Q: The target is arsenite methyltransferase from Bacteroidota: MLSVATPAISQTDKWFSSDEKFHLLYPASIQSLATKHWTPLNVARKAARFLAAEKNVRILDIGSGVGKFCIGAAQSMPNAFYTGVEQRKKLVDHAKNAVNNLGLKNIDFIHGNFTQLNFKNYDHFYFYNSFYENFDFSEKIDSSITYSPELYHYYSRYLLKQLEQKPAGTRLATFHSLEDEVPEDFLVVGTEIDNTLKFWIKI

The starting nanobody, numbered sequentially, is: QVQLQESGGGLVQPGGSLRLSCAASGSISGLSIVGWYRQAPGKQREPVAISVLERTTKYAEPVKGRFTISRDNAQNKVYLQMNSLKPEDTAVYYCWLNPSVSLPSSWGQGTQVTVSS

The predicted pose of the binder on its target:
């Protein structure tokens, strides 16, 4: 059973005062995943300032998990639209429940594979490469997603090809990045958090 | 949002020269990326020359050696010197500015360059 929070409007910001407080939006079993897989709120805010610098842009979070990037970004930069795509249905369900409990309107979560999406529907992109830090499959929830170097390579090449087709001015934020697999016409224009968060613009 | 205005376009014979100017309504010094793009009828807008501060200047292959991007930070202007112009250089030329990571990019309205005998 998902934990439901019904804060007063003036108390919504308390969920964003720390990562620890934010994680209370989820059941304890889901919270146990946070230390290895989730975008910290400070990363989400920094990335949002970059990705949502223009109003009404459509931002795609590739591999959105429980939706922490999208939710943190939407709270910080509310005049943009955030979509997360995630293959693990239980994580998508928790993400949707958290958004509903917070009353946020500018976020959508898609249960699916990012290769099924039309990238023309999105202006800018966030990617957290959790595979770099977390090849430990013991933290899977209610599913067995097979990982292999070949499948990782396939997805990385697919993402690179999609980004190559985006127009000049497209923004990408990477956390623990895909540097070798970002197209050559994306330039790093900023870094944060000991170079683990990188801001790219397609020229 | 910084506003950009291009000027200097026109009709020129093959082999001729033009200098495009882009006036910015705000500072272009510091961390900005500036560039010139062009779009021929029925084609996608493509990069021509990109200036990255503290990095190198990048030129599209067809214009290397003929075109030069430069800045005047005191006047907040960006230039594109175009020499040895060819009919295939005919396009609308756009100025582009990315002033900082926290501000949106800006495009100018464009200036027409026509190379015809």
């Amino acid at each position: 059973m998902l934990s439901v929070a019904t804060p007063a409007i003036s108390q919504t910001d308390k969920w964003f005062s720390s990562d620890e407080k934010f994680h209370l939006l989820y059941p304890a079993s889901i919270q146990s995943l946070a230390t290895k897989h989730w975008t910290p709120l400070n990363v989400a805010r920094k990335a949002a300032r970059f990705l949502a610098a223009e109003k009404n842009v459509r931002i795609l979070d590739i591999g959105s998990g429980v939706g922490k990037f999208c939710i943190g970004a939407a709270q910080s930069m509310p005049n943009a639209f955030y979509t997360g795509v995630e293959q693990r249905k239980k994580l998508v369900d928790h993400a949707k429940n958290a958004v509903n409990n917070l009353g946020l309107k500018n976020i959508d979560f898609i249960h699916g594979n990012f290769t099924q999406l039309n990238f023309k529907n999105y202006d800018h992109f966030y990617f957290y490469n959790s595979f770099y830090e977390n090849f430990d499959f013991s933290e899977k929830i209610d599913s067995s997603i097979t990982y292999s170097p070949e499948l990782y390579h396939y997805y990385s090449r697919y993402l690179l090809k999609q980004l190559e087709q985006k127009p000049a001015g497209t923004r990408l934020a990477t956390f623990h990045s895909l540097e070798d697999e970002v197209p050559e016409d994306f330039l790093v224009v900023g870094t944060e958090i000991d170079n683990t968060l990188k801001f790219w613009i397609k020229i | 949002q910084v506003q950009l205005q291009e000027s200097g376009g026109g009709l020129v014979q093959p082999g001729g020269s033009l200098r495009l100017s882009c006036a910015a309504s705000g500072s272009i010094s510091g961390l900005s990326i500036v560039g010139w793009y062009r779009q021929a009828p029925g084609k996608q807008r493509e990069p021509v020359a990109i200036s990255v501060l503290e990095r190198t200047t990048k030129y599209a292959e067809p214009v290397k050696g003929r075109f030069t991007i430069s800045r005047d930070n005191a006047q907040n202007k960006v230039y594109l010197q175009m020499n040895s112009l060819k009919p295939e250089d005919t396009a609308v030329y756009y100025c582009w500015l990315n002033p900082s990571v926290s501000l949106p990019s800006s495009w100018g309205q464009g200036t027409q360059v026509t190379v015809s005998s």

A: All structures and outcomes here are model predictions, untested by experiment.

Q: In the binder's CDR3, S100 and S105 graze target R171, while S102 grazes target R49 and A53. What do S100->G, S102->R and S105->T do?

A: The variant is computed to be unfavorable, so the starting design remains the template. R102 lies near target R49, and these positive charges may repel. Binder I50 also loses target I203.

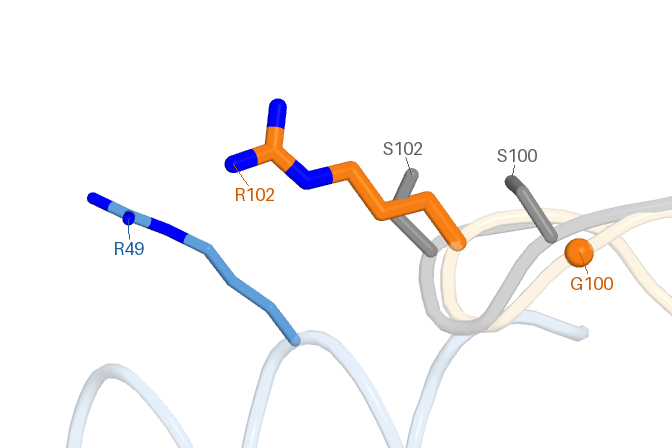
S102->R and S100->G near target R49, with old side chains gray, new ones orange and target residues blue. Throughout, dashed lines are the polar contacts of just the one model drawn; a bond that most other predictions lack is treated as absent in the text.

Q: What about L53->S, V101->P and S102->T? CDR2's L53 has no steady contact; V101 meets target F50, V189 and F199 and hydrogen-bonds to R171 through its backbone.

A: These mutations are predicted to boost binding, and the variant becomes the template. P101 keeps all those contacts except F199, T102 grazes target A53, and binder K58 gains target I203. Proline may stiffen the loop, though its contribution isn't isolated.

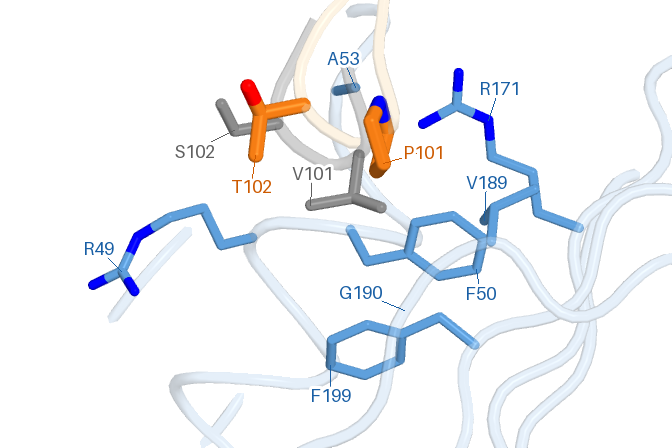
V101->P and S102->T beside target F50, R171 and V189.

Q: Binder N98 and the L103 backbone both hydrogen-bond to target R171. How does N98->D fare with S100->G and L103->Y?

A: It is predicted to destabilize the complex severely, and the template stays. No reliable pose emerges, so contacts cannot explain why.

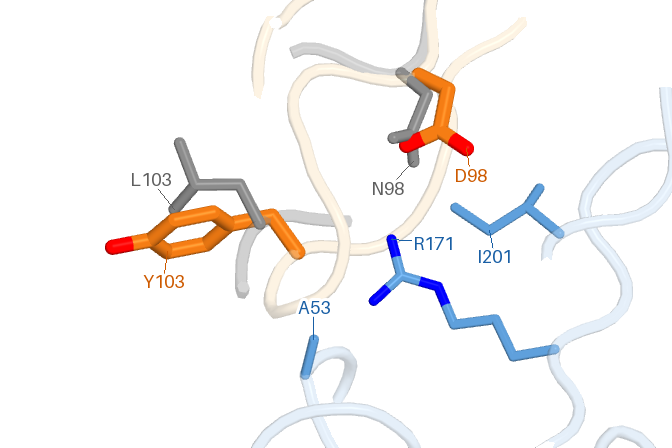
N98->D and L103->Y laid onto the template's pose near target A53, R171 and I201.

Q: And G30->D, V52->I and N98->F? CDR1's G30 has no steady contact, V52 rests on target L187, and N98 has that hydrogen bond.

A: This combination is predicted to be advantageous and becomes the template. I52 keeps target L187, while F98 trades the hydrogen bond for packing against target F50, R171, V189 and I201. The ring plausibly suits this largely hydrophobic patch, where a helix meets strands.

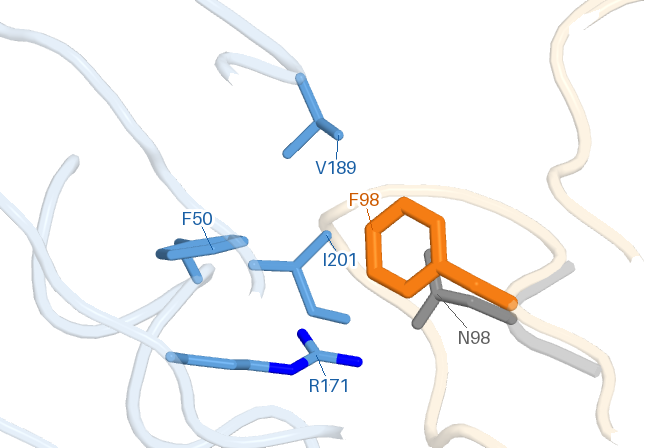
N98->F among target F50, R171, V189 and I201.

Q: Suppose F98->W changes that ring, alongside I33->M and S105->G? Binder I33 brushes target L187, V189 and I201; S105 brushes R171 and I201.

A: Binding is predicted to diminish sharply, so the template stands. Tryptophan might be too bulky, but without a dependable pose the cause is unclear.

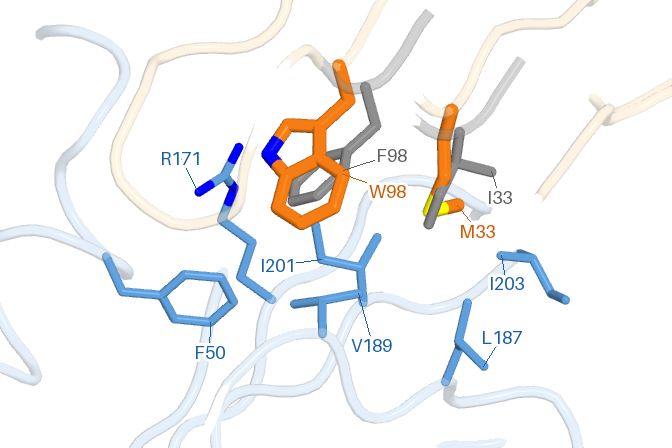
F98->W and I33->M near target F50, L187, V189 and I201.

Q: CDR3's W96 covers target G169, I201 and I203. What follows from W96->M, with I52->V at target L187 and L103->V at R171?

A: The result is computed to be unfavorable and is dropped. V52 and V103 preserve their contacts, but M96 holds none steadily, suggesting methionine cannot replace the broad ring.

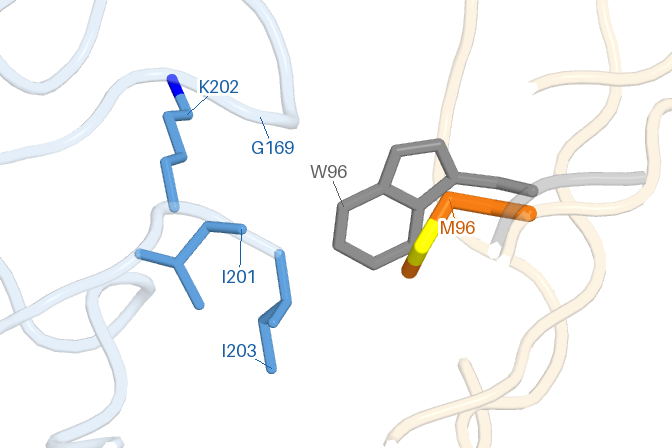
W96->M beside target G169, I201 and I203.

Q: What if W96->Y and F98->L change both those aromatics, while I50->V changes a CDR2 residue skimming target I203?

A: The template is kept, as these mutations are predicted to be damaging. Y96 only skims target I201, L98 packs against I201 alone, and V50 loses touch. The smaller side chains probably leave hydrophobic surface uncovered.

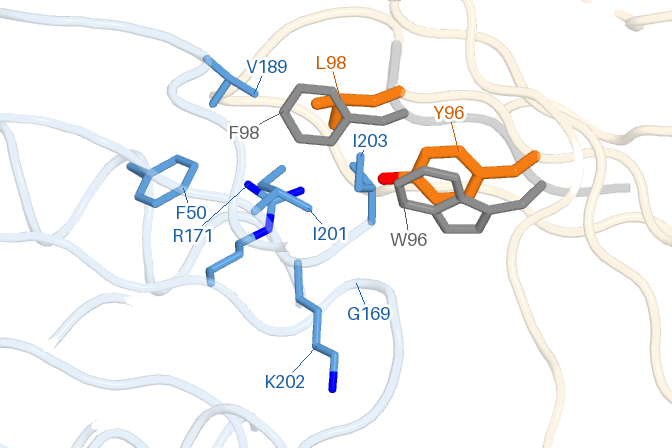
F98->L and W96->Y near target F50, V189, I201 and I203.

Q: How about F98->Y at the target's F50 patch, with I33->V and T102->I? Binder I33 lightly touches the target's strands, and T102 its R49 and A53.

A: This variant is predicted to diminish binding and is set aside. Y98 retains all four partners and V33 gains packing on target L187, but binder P101 loses target F50 and V189. The added hydroxyl may disturb the neighboring loop.

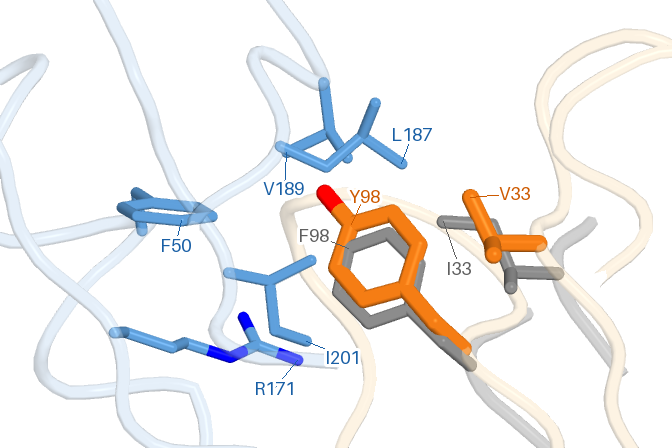
F98->Y and I33->V near target F50, L187 and V189.

Q: F98 and L103 both contact target R171. What happens with F98->P and L103->M?

A: The pair is predicted to be highly damaging, leaving the template unchanged. No trustworthy pose is available to explain it, though proline could distort CDR3.

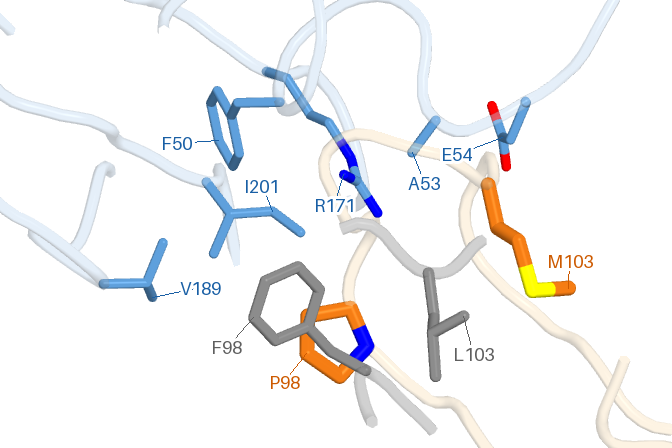
F98->P and L103->M laid onto the template's pose near target F50, R171 and V189.

Q: Binder F98 and P101 share target F50 and V189, and S100 grazes R171. What of F98->T, S100->A and P101->F?

A: They are computed to be strongly unfavorable and are discarded. F101 adds target G190 and F199, but T98 merely brushes R171 and I201, and binder W96 loses target I203. A ring at 101 apparently cannot offset those losses.

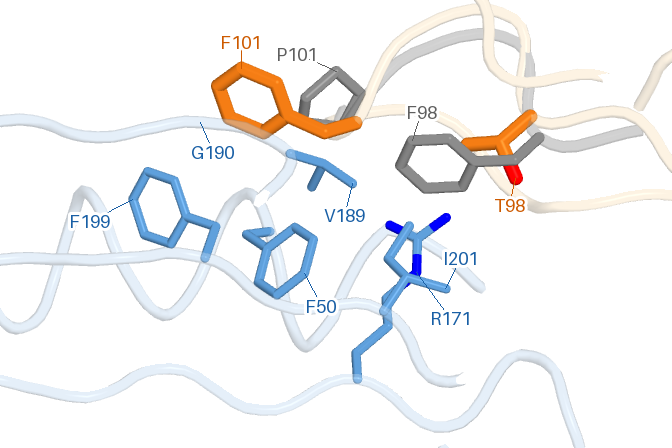
P101->F and F98->T near target F50, V189, F199 and I201.

Q: And F98->V with L103->E, replacing the ring on the hydrophobic patch and the leucine whose backbone bonds to target R171?

A: These are predicted to be tolerated, with essentially no change, so the template stays. V98 packs only on target I201, and E103 keeps the backbone bond. Binder I33 gains target V189 and T102 gains R49, perhaps compensating. Glutamate may also suit the nearby positive charge.

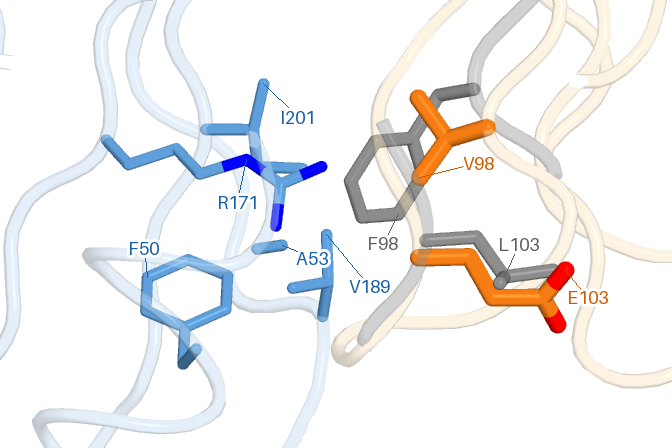
F98->V and L103->E near target F50, R171 and I201.

Q: What does F98->Y do at that patch when paired with I50->T, which sits lightly against target I203?

A: It is predicted to destabilize the complex greatly and isn't kept. T50 still skims target I203, Y98 lacks target F50, and binder P101 again loses target V189. That repeated loss suggests tyrosine fits poorly, though threonine's polarity could contribute.

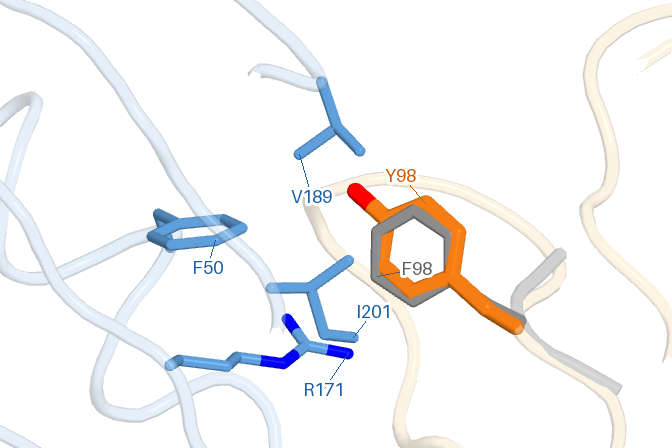
F98->Y among target F50, R171, V189 and I201.

Q: Consider I52->P at target L187, F98->V at the F50 patch, and S100->Y where serine grazes R171.

A: The variant is computed to be unfavorable, so the template holds. P52 keeps target L187, V98 packs only on I201, and Y100 has no steady partner. Since V98 was tolerated alongside E103, the accompanying mutations probably matter; proline might strain CDR2.

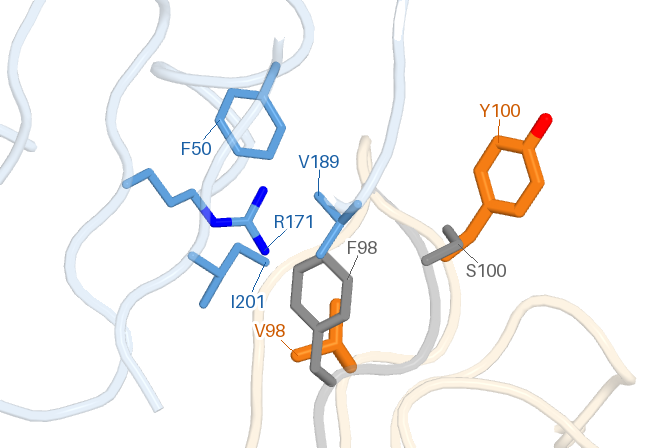
F98->V and S100->Y, with target F50, R171, V189 and I201.

Q: CDR2's R55 has no steady contact, and S100 only grazes target R171. What do R55->S and S100->F bring?

A: They are predicted to stabilize the complex, making this the template. Neither new residue touches the target steadily, although binder T102 now packs on target R49. Contacts explain little here; the effect may be indirect.

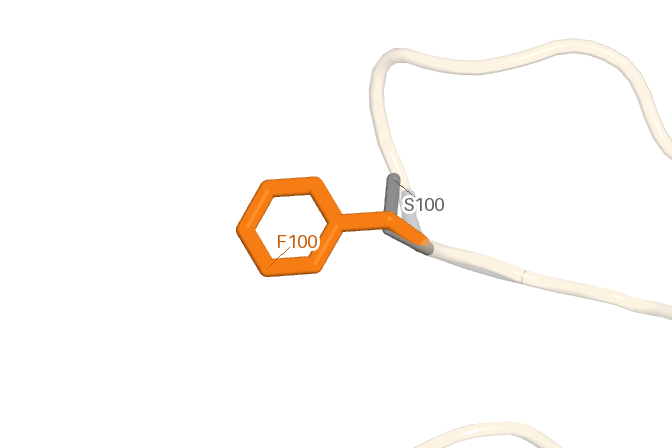
S100->F, with no target residue close enough to be drawn.

Q: What about W96->Q and P104->L? The tryptophan covers target G169, I201 and I203, and the proline rests against target E54.

A: A steep drop in binding is predicted, and the template is retained. No convincing pose forms, though polar glutamine would seem a poor partner for the target's isoleucines.

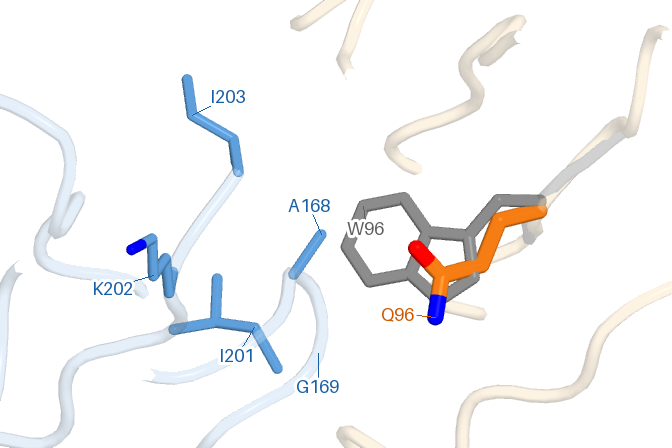
W96->Q laid onto the template's pose near target G169, I201 and I203.

Q: Which design is best overall?

A: The template carrying G30->D, V52->I, L53->S, R55->S, N98->F, S100->F, V101->P and S102->T, computed to be far more favorable than the start: QVQLQESGGGLVQPGGSLRLSCAASGSISDLSIVGWYRQAPGKQREPVAISISESTTKYAEPVKGRFTISRDNAQNKVYLQMNSLKPEDTAVYYCWLFPFPTLPSSWGQGTQVTVSS

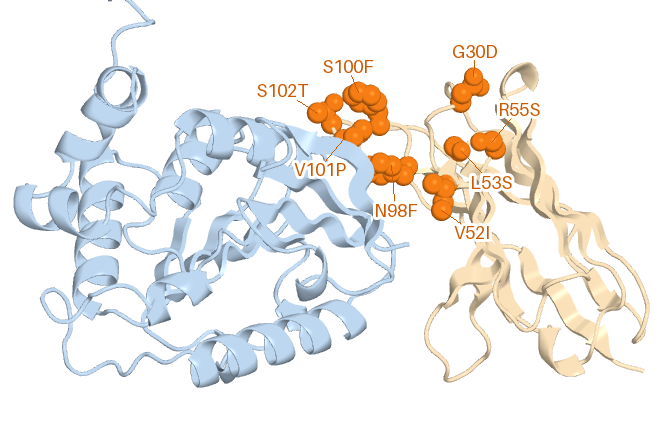
The final complex, target pale blue and binder pale orange, with side chains that differ from the start as orange spheres.

Q: What does this target want from a binder?

A: The predictions favor hydrophobic coverage, chiefly from CDR3: tryptophan at 96 over target G169, I201 and I203, phenylalanine at 98 against F50, R171, V189 and I201, and compact proline at 101 against F50 and V189. The binder's backbone at 101 and 103 hydrogen-bonds to target R171.

Around that core, binder I52 meets target L187, framework Y37 and W107 cover target A168, and binder P104 and S105 engage target E54. Small, neutral threonine at 102 suits target R49.

The predictions argue against positive charge near target R49, replacing binder W96, and tyrosine at 98. Valine at 98 is tolerated in one combination only. Because mutations always come in groups, these individual preferences remain inferences.